# Minibinder replacements against a MOSC domain-containing protein

The target is a MOSC domain-containing protein from Verrucomicrobiota.

Target sequence: MPRAVIHGIYTSPGHNYFGHHDQTPDEHEIVEHEAVELIAGKGIPGDRFFEWKDDYKGQLTLIDRGVIDDIRQHAENPDLPASAFRRNVVVSGIDLNHLVGRVFRLGDALLEGTQKCAPCYWMDQACGKAGTEKLMHNRGGLRCRILESGTIRTGEAGFSS

Starting binder: GISIEEMKKSSDADLKKRFGIDQDIAKVRITPFDDGFYVVIRYYGDNEDDIRTKVKFFPKANQ

Backbone model:
């Protein structure tokens, strides 16, 4: 069985998303990281939802790599960026749906699964292929709160629950 | 030690005393984790939009 693996970490800076002079939306919406610090109660520094509000259910979002792979294959679009899913962390080796209502450790951080992410209803149009959103049914990802601060990084990650 | 079942029966007053919380509790989560359980308590601070959190791990009973 594979260990938990973090395949990608993404943030959107947020403040320039309304047309900061001469910048494209894509350039300002997505930053890829090798490592980030998760801040208890707040989120990822630099992400548009960092300090969004007290007790926000979506301080961090996770998505399973398998659904991204399935959509790339279904849409015949191997270059579909993982960031198109608008989640913070792409993982494998974790049953994310089992973590709703649970406390779990990922890397150095302690997290709480709050709710499932809805399927990305924009996905059929984004991929140019029908049936893509359907593949995300019950696989949209996991919204989390951060209970104890810690670092996560791409590669093999400690996981316990 | 207290068991998860005993913790789940705790009143708000018991939880306030155990966790040192003077404010009203908003929500309590008690969930298994490895060889024990976590209690996550959300409570109100200065107003209803000020949500504060305390988290504590409890090992399996008999400690």
């Amino acid at each position: 069985m594979p260990r938990a693996v973090i395949h990608g970490i993404y943030t959107s800076p947020g403040h320039n998303y309304f047309g900061h002079h001469d910048q494209t939306p894509d350039e300002h919406e997505i930053v890829e990281h090798e490592a980030v610090e998760l801040i208890a109660g707040k989120g990822i520094p630099g992400d548009r939802f960092f300090e969004w509000k007290d007790d926000y259910k979506g301080q961090l979002t996770l998505i399973d790599r398998g659904v991204i792979d399935d959509i790339r294959q279904h849409a015949e679009n191997p270059d579909l960026p993982a960031s198109a899913f608008r989640r913070n962390v792409v993982v494998s080796g974790i049953d994310l749906n089992h973590l709703v209502g649970r406390v779990f450790r990922l890397g150095d951080a302690l997290l709480e699964g709050t709710q499932k992410c809805a399927p990305c209803y924009w996905m059929d149009q984004a991929c140019g292929k029908a049936g893509t959103e359907k593949l995300m049914h019950n696989r949209g990802g996991l919204r989390c709160r951060i209970l104890e601060s810690g670092t996560i990084r791409t590669g093999e990650a400690g996981f316990s629950s | 030690g207290i068991s998860i079942e005993e913790m789940k029966k705790s009143s708000d007053a018991d939880l306030k005393k155990r966790f040192g919380i003077d404010q009203d509790i908003a929500k309590v989560r008690i969930t298994p984790f490895d060889d024990g359980f976590y209690v996550v308590i959300r409570y109100y601070g200065d107003n209803e939009d000020d949500i504060r959190t305390k988290v504590k791990f409890f090992p399996k009973a008999n400690q």

Every structure and outcome here is a computed prediction, unconfirmed by experiment.

## Thr31Arg + Arg42Glu

Q: Binder Thr31 hydrogen-bonds to target Arg102 and touches Val103. Binder Arg42 forms salt bridges with target Asp55 and Glu112, beside Arg145. Is Thr31Arg + Arg42Glu predicted to bind more strongly, more weakly or the same?

A: Much more weakly, with no reliable placement on the target. Glutamate probably repels the two acids, although either replacement could be responsible.

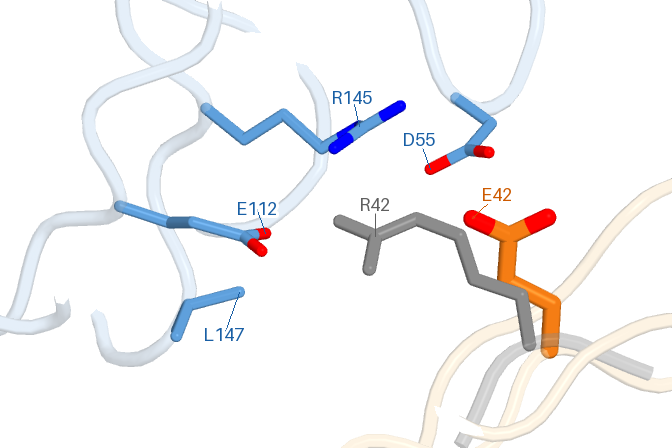
Arg42Glu (old side chain gray, new orange) with target Asp55, Glu112 and Arg145 (blue). These views use one predicted model apiece and draw its polar contacts as dashes; the text follows the consensus of the predictions, so the two can differ.

## Arg29Val + Ile30Val + Arg42Tyr

Q: Binder Arg29 touches target Gly101 and shares Glu112 with binder Arg42, while Ile30 makes no lasting contact. Does Arg29Val + Ile30Val + Arg42Tyr weaken or strengthen the modelled association?

A: It weakens it greatly, leaving the binder's position uncertain. Removing both positive partners of Glu112 is a plausible cause.

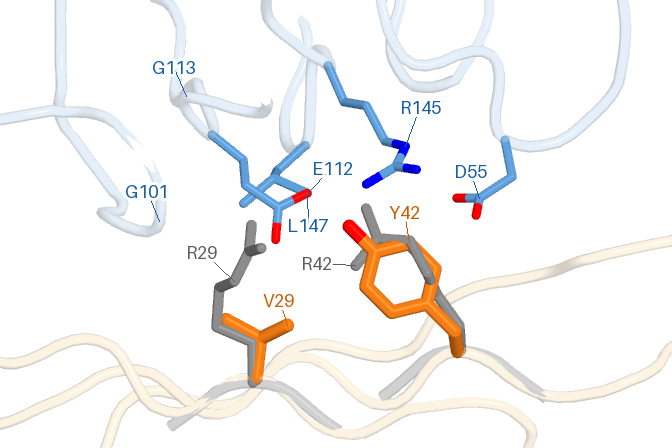
Arg42Tyr and Arg29Val, overlaid on the parent pose, with target Asp55, Gly101 and Glu112.

## Phe33Ile

Q: Phe33, in a binder loop, rests against target Val103, Phe104, Leu110, Ser160 and Ser161. Predicted gain, loss or no change from Phe33Ile?

A: A large loss, and no dependable complex emerges. Isoleucine is also hydrophobic, so the site probably depends on the ring's size and flat shape.

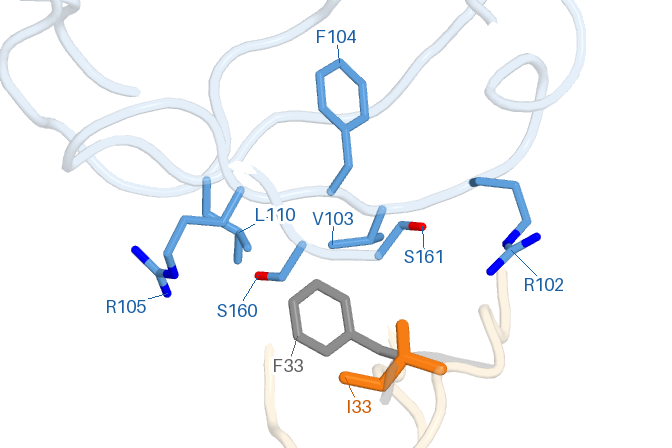
Phe33Ile, overlaid on the parent pose, with target Val103, Phe104 and Leu110.

## Arg29Gln + Arg42His + Ile51Leu

Q: Both binder arginines pair with target Glu112. Ile51, on the binder's third strand, touches target Asp55 and hydrogen-bonds through its backbone to Asp54. How does Arg29Gln + Arg42His + Ile51Leu affect the computed bound state?

A: It is strongly destabilised, and its geometry is unclear. Glutamine and mostly neutral histidine would surrender the salt bridges, but no replacement is isolated.

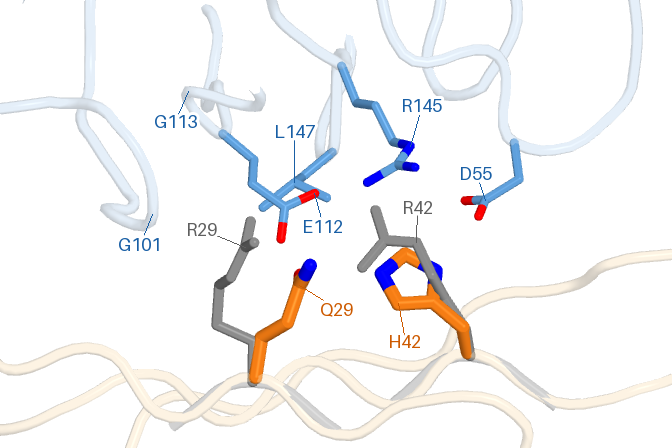
Arg29Gln and Arg42His, overlaid on the parent pose, with target Asp55 and Glu112.

## Arg29Glu + Asp34Glu + Arg42Lys

Q: Binder loop residue Asp34 shares a backbone hydrogen bond with target Ser161, while the arginines face the target's acids. Does Arg29Glu + Asp34Glu + Arg42Lys reduce predicted binding?

A: Yes, sharply, and the new contacts cannot be trusted. Binder Glu29 may repel target Glu112, and lysine may span two acids less well than arginine.

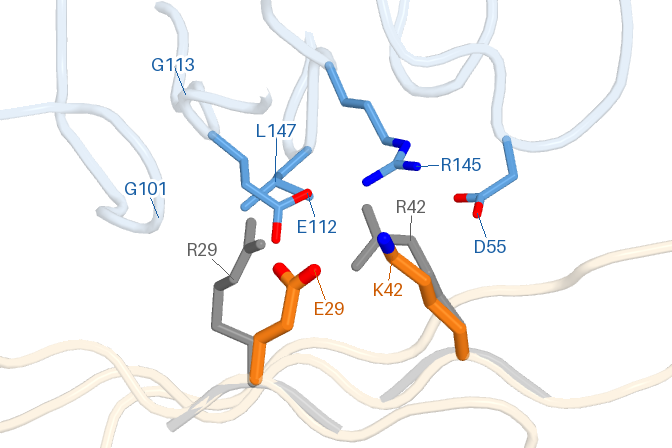
Arg42Lys and Arg29Glu, overlaid on the parent pose, with target Asp55 and Glu112.

## Thr31Ser

Q: Thr31, on the binder's first strand, contacts target Arg102 and Val103. Where does the prediction put Thr31Ser: stronger binder, weaker binder or no change?

A: A much stronger binder, which becomes the parent sequence. Serine still touches Val103 and trades the Arg102 hydrogen bond for one to Val103's backbone. Losing a methyl group probably lets the hydroxyl approach the target strand.

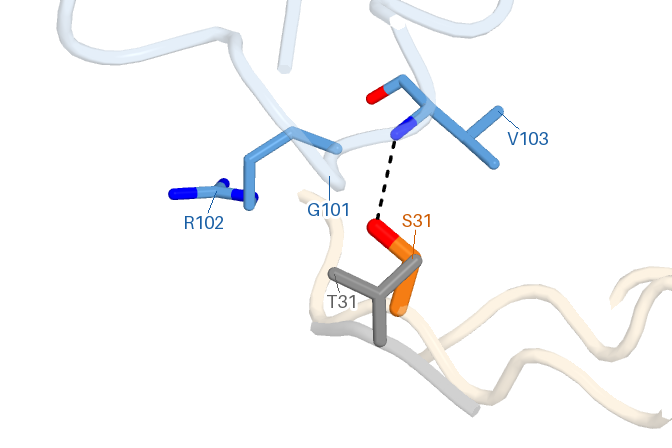
Thr31Ser with target Gly101, Arg102 and Val103.

## Arg42Phe

Q: From the binder's second strand, Arg42 bridges target Asp55 and Glu112. Is Arg42Phe expected to weaken or strengthen the association?

A: To weaken it severely, with no convincing docking. This lone replacement shows that the position matters, probably because a nonpolar ring cannot satisfy two carboxylates.

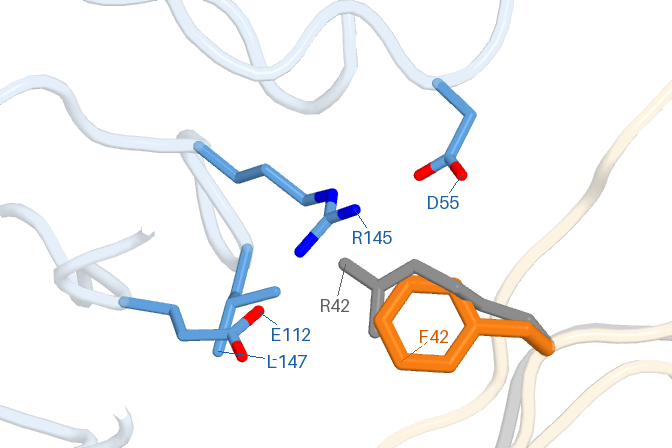
Arg42Phe with target Asp55, Glu112 and Arg145.

## Phe33Leu + Arg42Trp + Asp50Leu

Q: Binder Phe33 meets target Val103 and Phe104, Arg42 holds the acid pair, and binder loop residue Asp50 lies near like-charged target Asp54. Does Phe33Leu + Arg42Trp + Asp50Leu bring a computed gain, loss or no change?

A: A large loss, with the arrangement unresolved. Any relief of repulsion at position 50 is presumably outweighed by disturbing two sensitive positions.

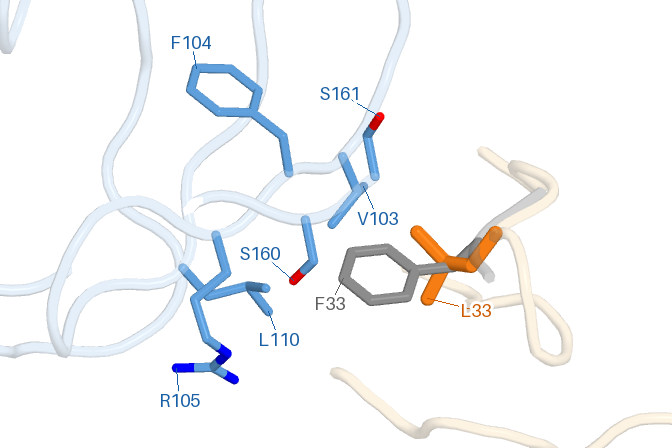
Phe33Leu, overlaid on the parent pose, with target Val103, Phe104 and Ser160.

## Arg29Lys + Asp34Glu + Asp49Lys

Q: In the parent sequence, Arg29 pairs with target Glu112 and hydrogen-bonds to Gly101's backbone. Binder Asp34 bonds to target Ser161, and loop residue Asp49 grazes target Asp54. What does Arg29Lys + Asp34Glu + Asp49Lys do to the modelled bound state?

A: It is essentially unaltered, so the parent sequence stays. Lys29 keeps the salt bridge but loses Gly101, Glu34 adds a hydrogen bond to target Ser160, and Lys49 remains peripheral. These effects may be small or may cancel.

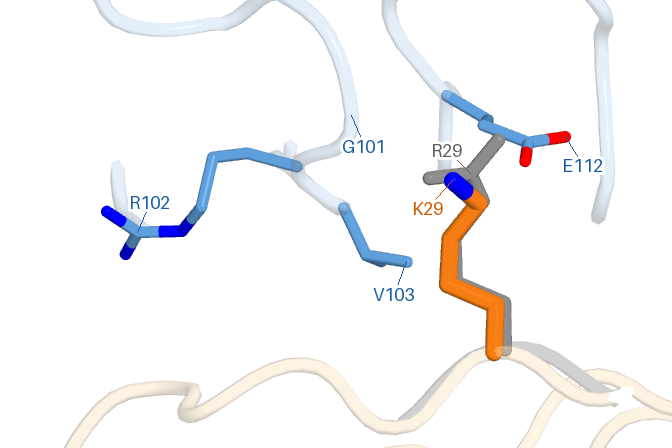
Arg29Lys with target Gly101 and Glu112.

## Arg29Phe + Phe33Trp

Q: Binder Arg29 engages target Gly101 and Glu112, while Phe33 lies against target Val103, Phe104, Ser160 and Ser161. Does Arg29Phe + Phe33Trp lower predicted binding?

A: Yes, substantially. Phe29 touches Val103 and Glu112 without arginine's polar bonds, and Trp33 keeps the old partners and adds target Leu110. The larger ring may fit awkwardly, but the contacts do not clearly explain the loss.

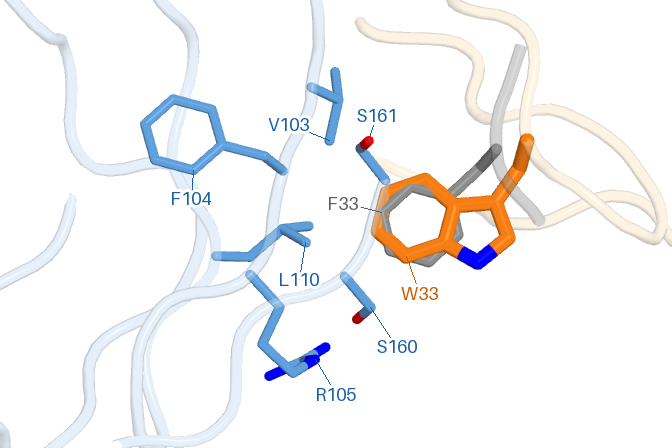
Phe33Trp with target Val103, Phe104 and Leu110.

## Arg29Ser + Tyr38Trp

Q: Tyr38, on the binder's second strand, covers target Val103 and Leu110, while Arg29 reaches target Glu112. Is Arg29Ser + Tyr38Trp modelled as a stronger, weaker or unchanged binder?

A: Far weaker. Ser29 hardly reaches Glu112. Trp38 keeps both neighbours, but binder Phe33 loses target Val103 and Phe104, perhaps displaced by the bulkier ring.

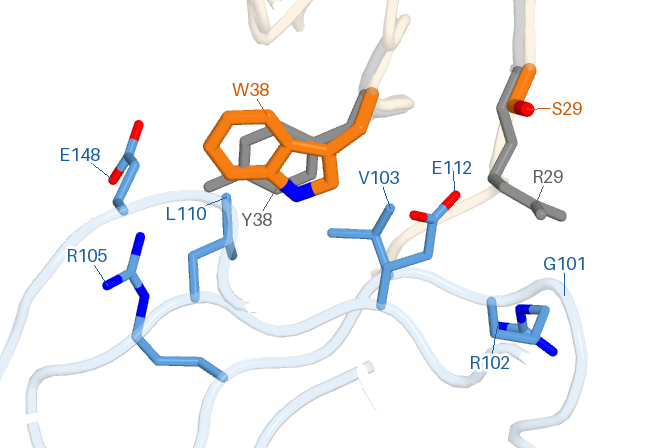
Tyr38Trp and Arg29Ser with target Val103, Leu110 and Glu112.

## Arg29His + Phe33Gln

Q: Binder Arg29 pairs with target Glu112, and Phe33 covers the target's Val103 and Phe104. Does Arg29His + Phe33Gln weaken or strengthen the predicted association?

A: It weakens it greatly. His29 retains target Gly101 but loses Glu112. Gln33 hydrogen-bonds to Val103's backbone and touches target Ser161, while binder Val55 gains target Leu110. These contacts probably cannot make up for the missing ring, though histidine may contribute to the loss.

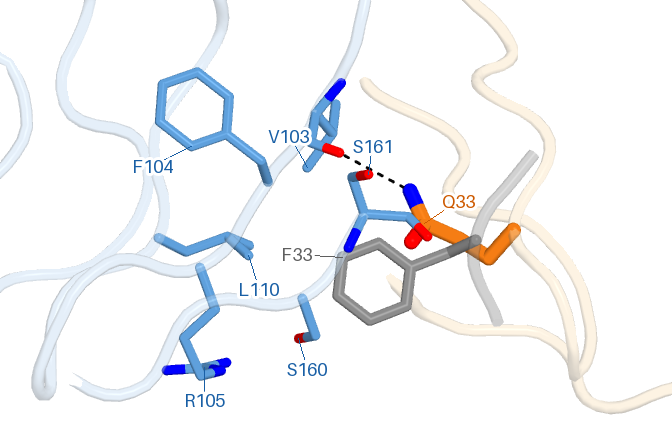
Phe33Gln with target Val103, Phe104 and Ser161.

## Arg29Leu + Asp34Glu

Q: Binder Arg29 bonds to target Gly101 and Glu112 near like-charged Arg145, and binder Asp34 to target Ser161. Predicted gain, loss or no change from Arg29Leu + Asp34Glu?

A: A gain, and this mutant becomes the parent sequence. Leu29 leans on Glu112, Glu34 adds a hydrogen bond to target Ser160, and binder Phe33 gains target Arg105. The salt bridge from position 29 thus appears dispensable here. The new bond or reduced repulsion from Arg145 may help, but neither replacement is tested alone.

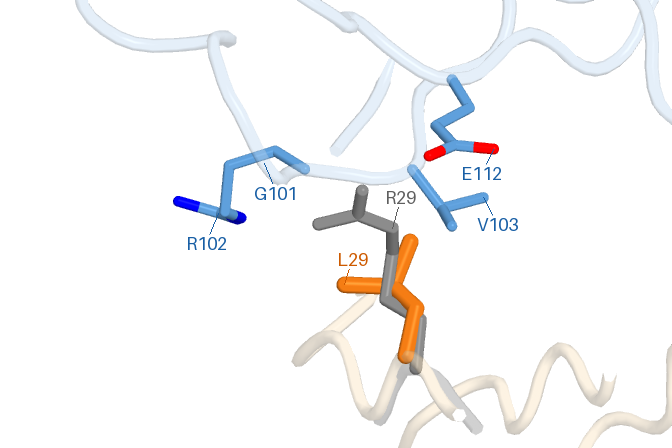
Arg29Leu with target Gly101 and Glu112.

## Arg42Gln + Asp49Asn

Q: Binder Arg42 still links target Asp55 and Glu112, and Asp49 skims target Asp54. How would you characterise the impact of Arg42Gln + Asp49Asn on the computed bound state?

A: It is heavily destabilised, with no credible binding mode. Since position 49 contributes little contact, the likelier cause is neutral glutamine's inability to form salt bridges.

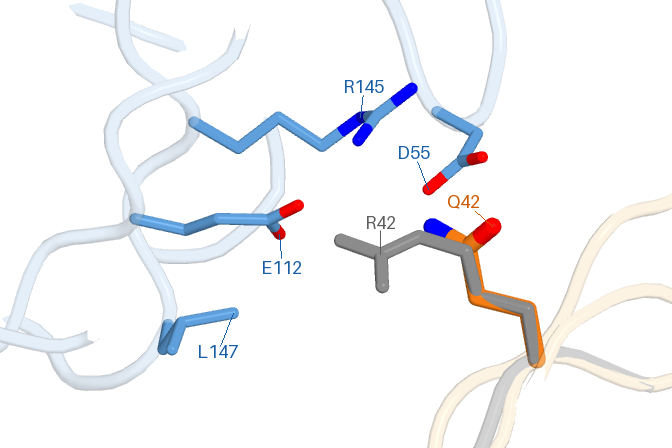
Arg42Gln, overlaid on the parent pose, with target Asp55 and Glu112.

## Gln23Lys + Ala26Lys + Asp49Lys

Q: Binder Gln23, in a loop, and Ala26, on the first strand, have no regular target partners, while Asp49 brushes target Asp54. Does Gln23Lys + Ala26Lys + Asp49Lys reduce predicted binding?

A: No, it increases it, giving a new parent sequence. Lys26 forms a salt bridge with target Asp55, and binder Ile51 now also rests on Asp54. Lys23 finds no stable partner, and Lys49 stays marginal. The bridge is a plausible cause, but all three may help by adding positive charge.

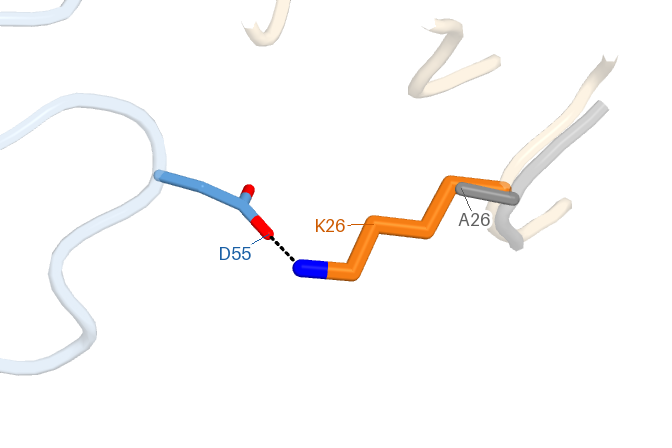
Ala26Lys with target Asp55.

## Ser31Ile + Phe33Val + Arg42Pro

Q: Binder Ser31 bonds to target Val103, Phe33 covers the surface around target Phe104, and Arg42 spans the acid pair. Would you sort Ser31Ile + Phe33Val + Arg42Pro as stronger, weaker or unchanged in predicted binding?

A: Much weaker, and the mutant cannot be placed reliably. It loses a hydroxyl, a ring and a charge, and proline may disrupt the strand, so several causes are possible.

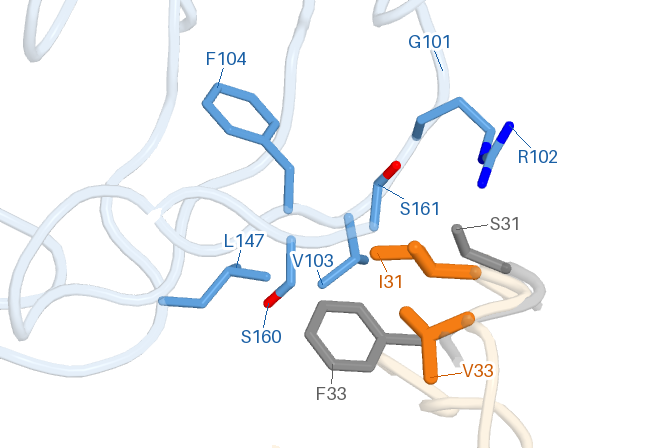
Phe33Val and Ser31Ile, overlaid on the parent pose, with target Arg102, Val103 and Phe104.

## What this target wants from a binder

The best design carries Gln23Lys + Ala26Lys + Arg29Leu + Thr31Ser + Asp34Glu + Asp49Lys. Its interface is confidently modelled, and it is predicted to bind far better than the start.

Final sequence: GISIEEMKKSSDADLKKRFGIDKDIKKVLISPFEDGFYVVIRYYGDNEKDIRTKVKFFPKANQ

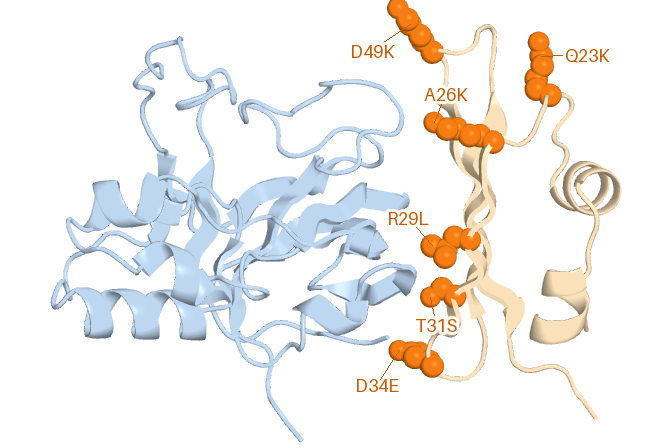
The final complex, with the target pale blue, the binder pale orange and the changed side chains as orange spheres.

The predictions favor three main binder residues: small, hydroxyl-bearing Ser31 against the backbone of target Val103, Phe33 on the hydrophobic surface of target Val103, Phe104 and Leu110, and Arg42 between target Asp55 and Glu112. Binder Tyr38 shares that hydrophobic surface, while binder Val40 and Val55, never varied, cover target Leu147.

Around this core, they favor binder Leu29 together with Glu34, and lysines at 23, 26 and 49 as a group, with Lys26 reaching target Asp55.

They argue against a bulkier residue at 31 and, less certainly, tryptophan at 38. Above all, they favor leaving Phe33 and Arg42 alone: every mutant that replaces either fares far worse, even with a similar side chain, although most carry other replacements too.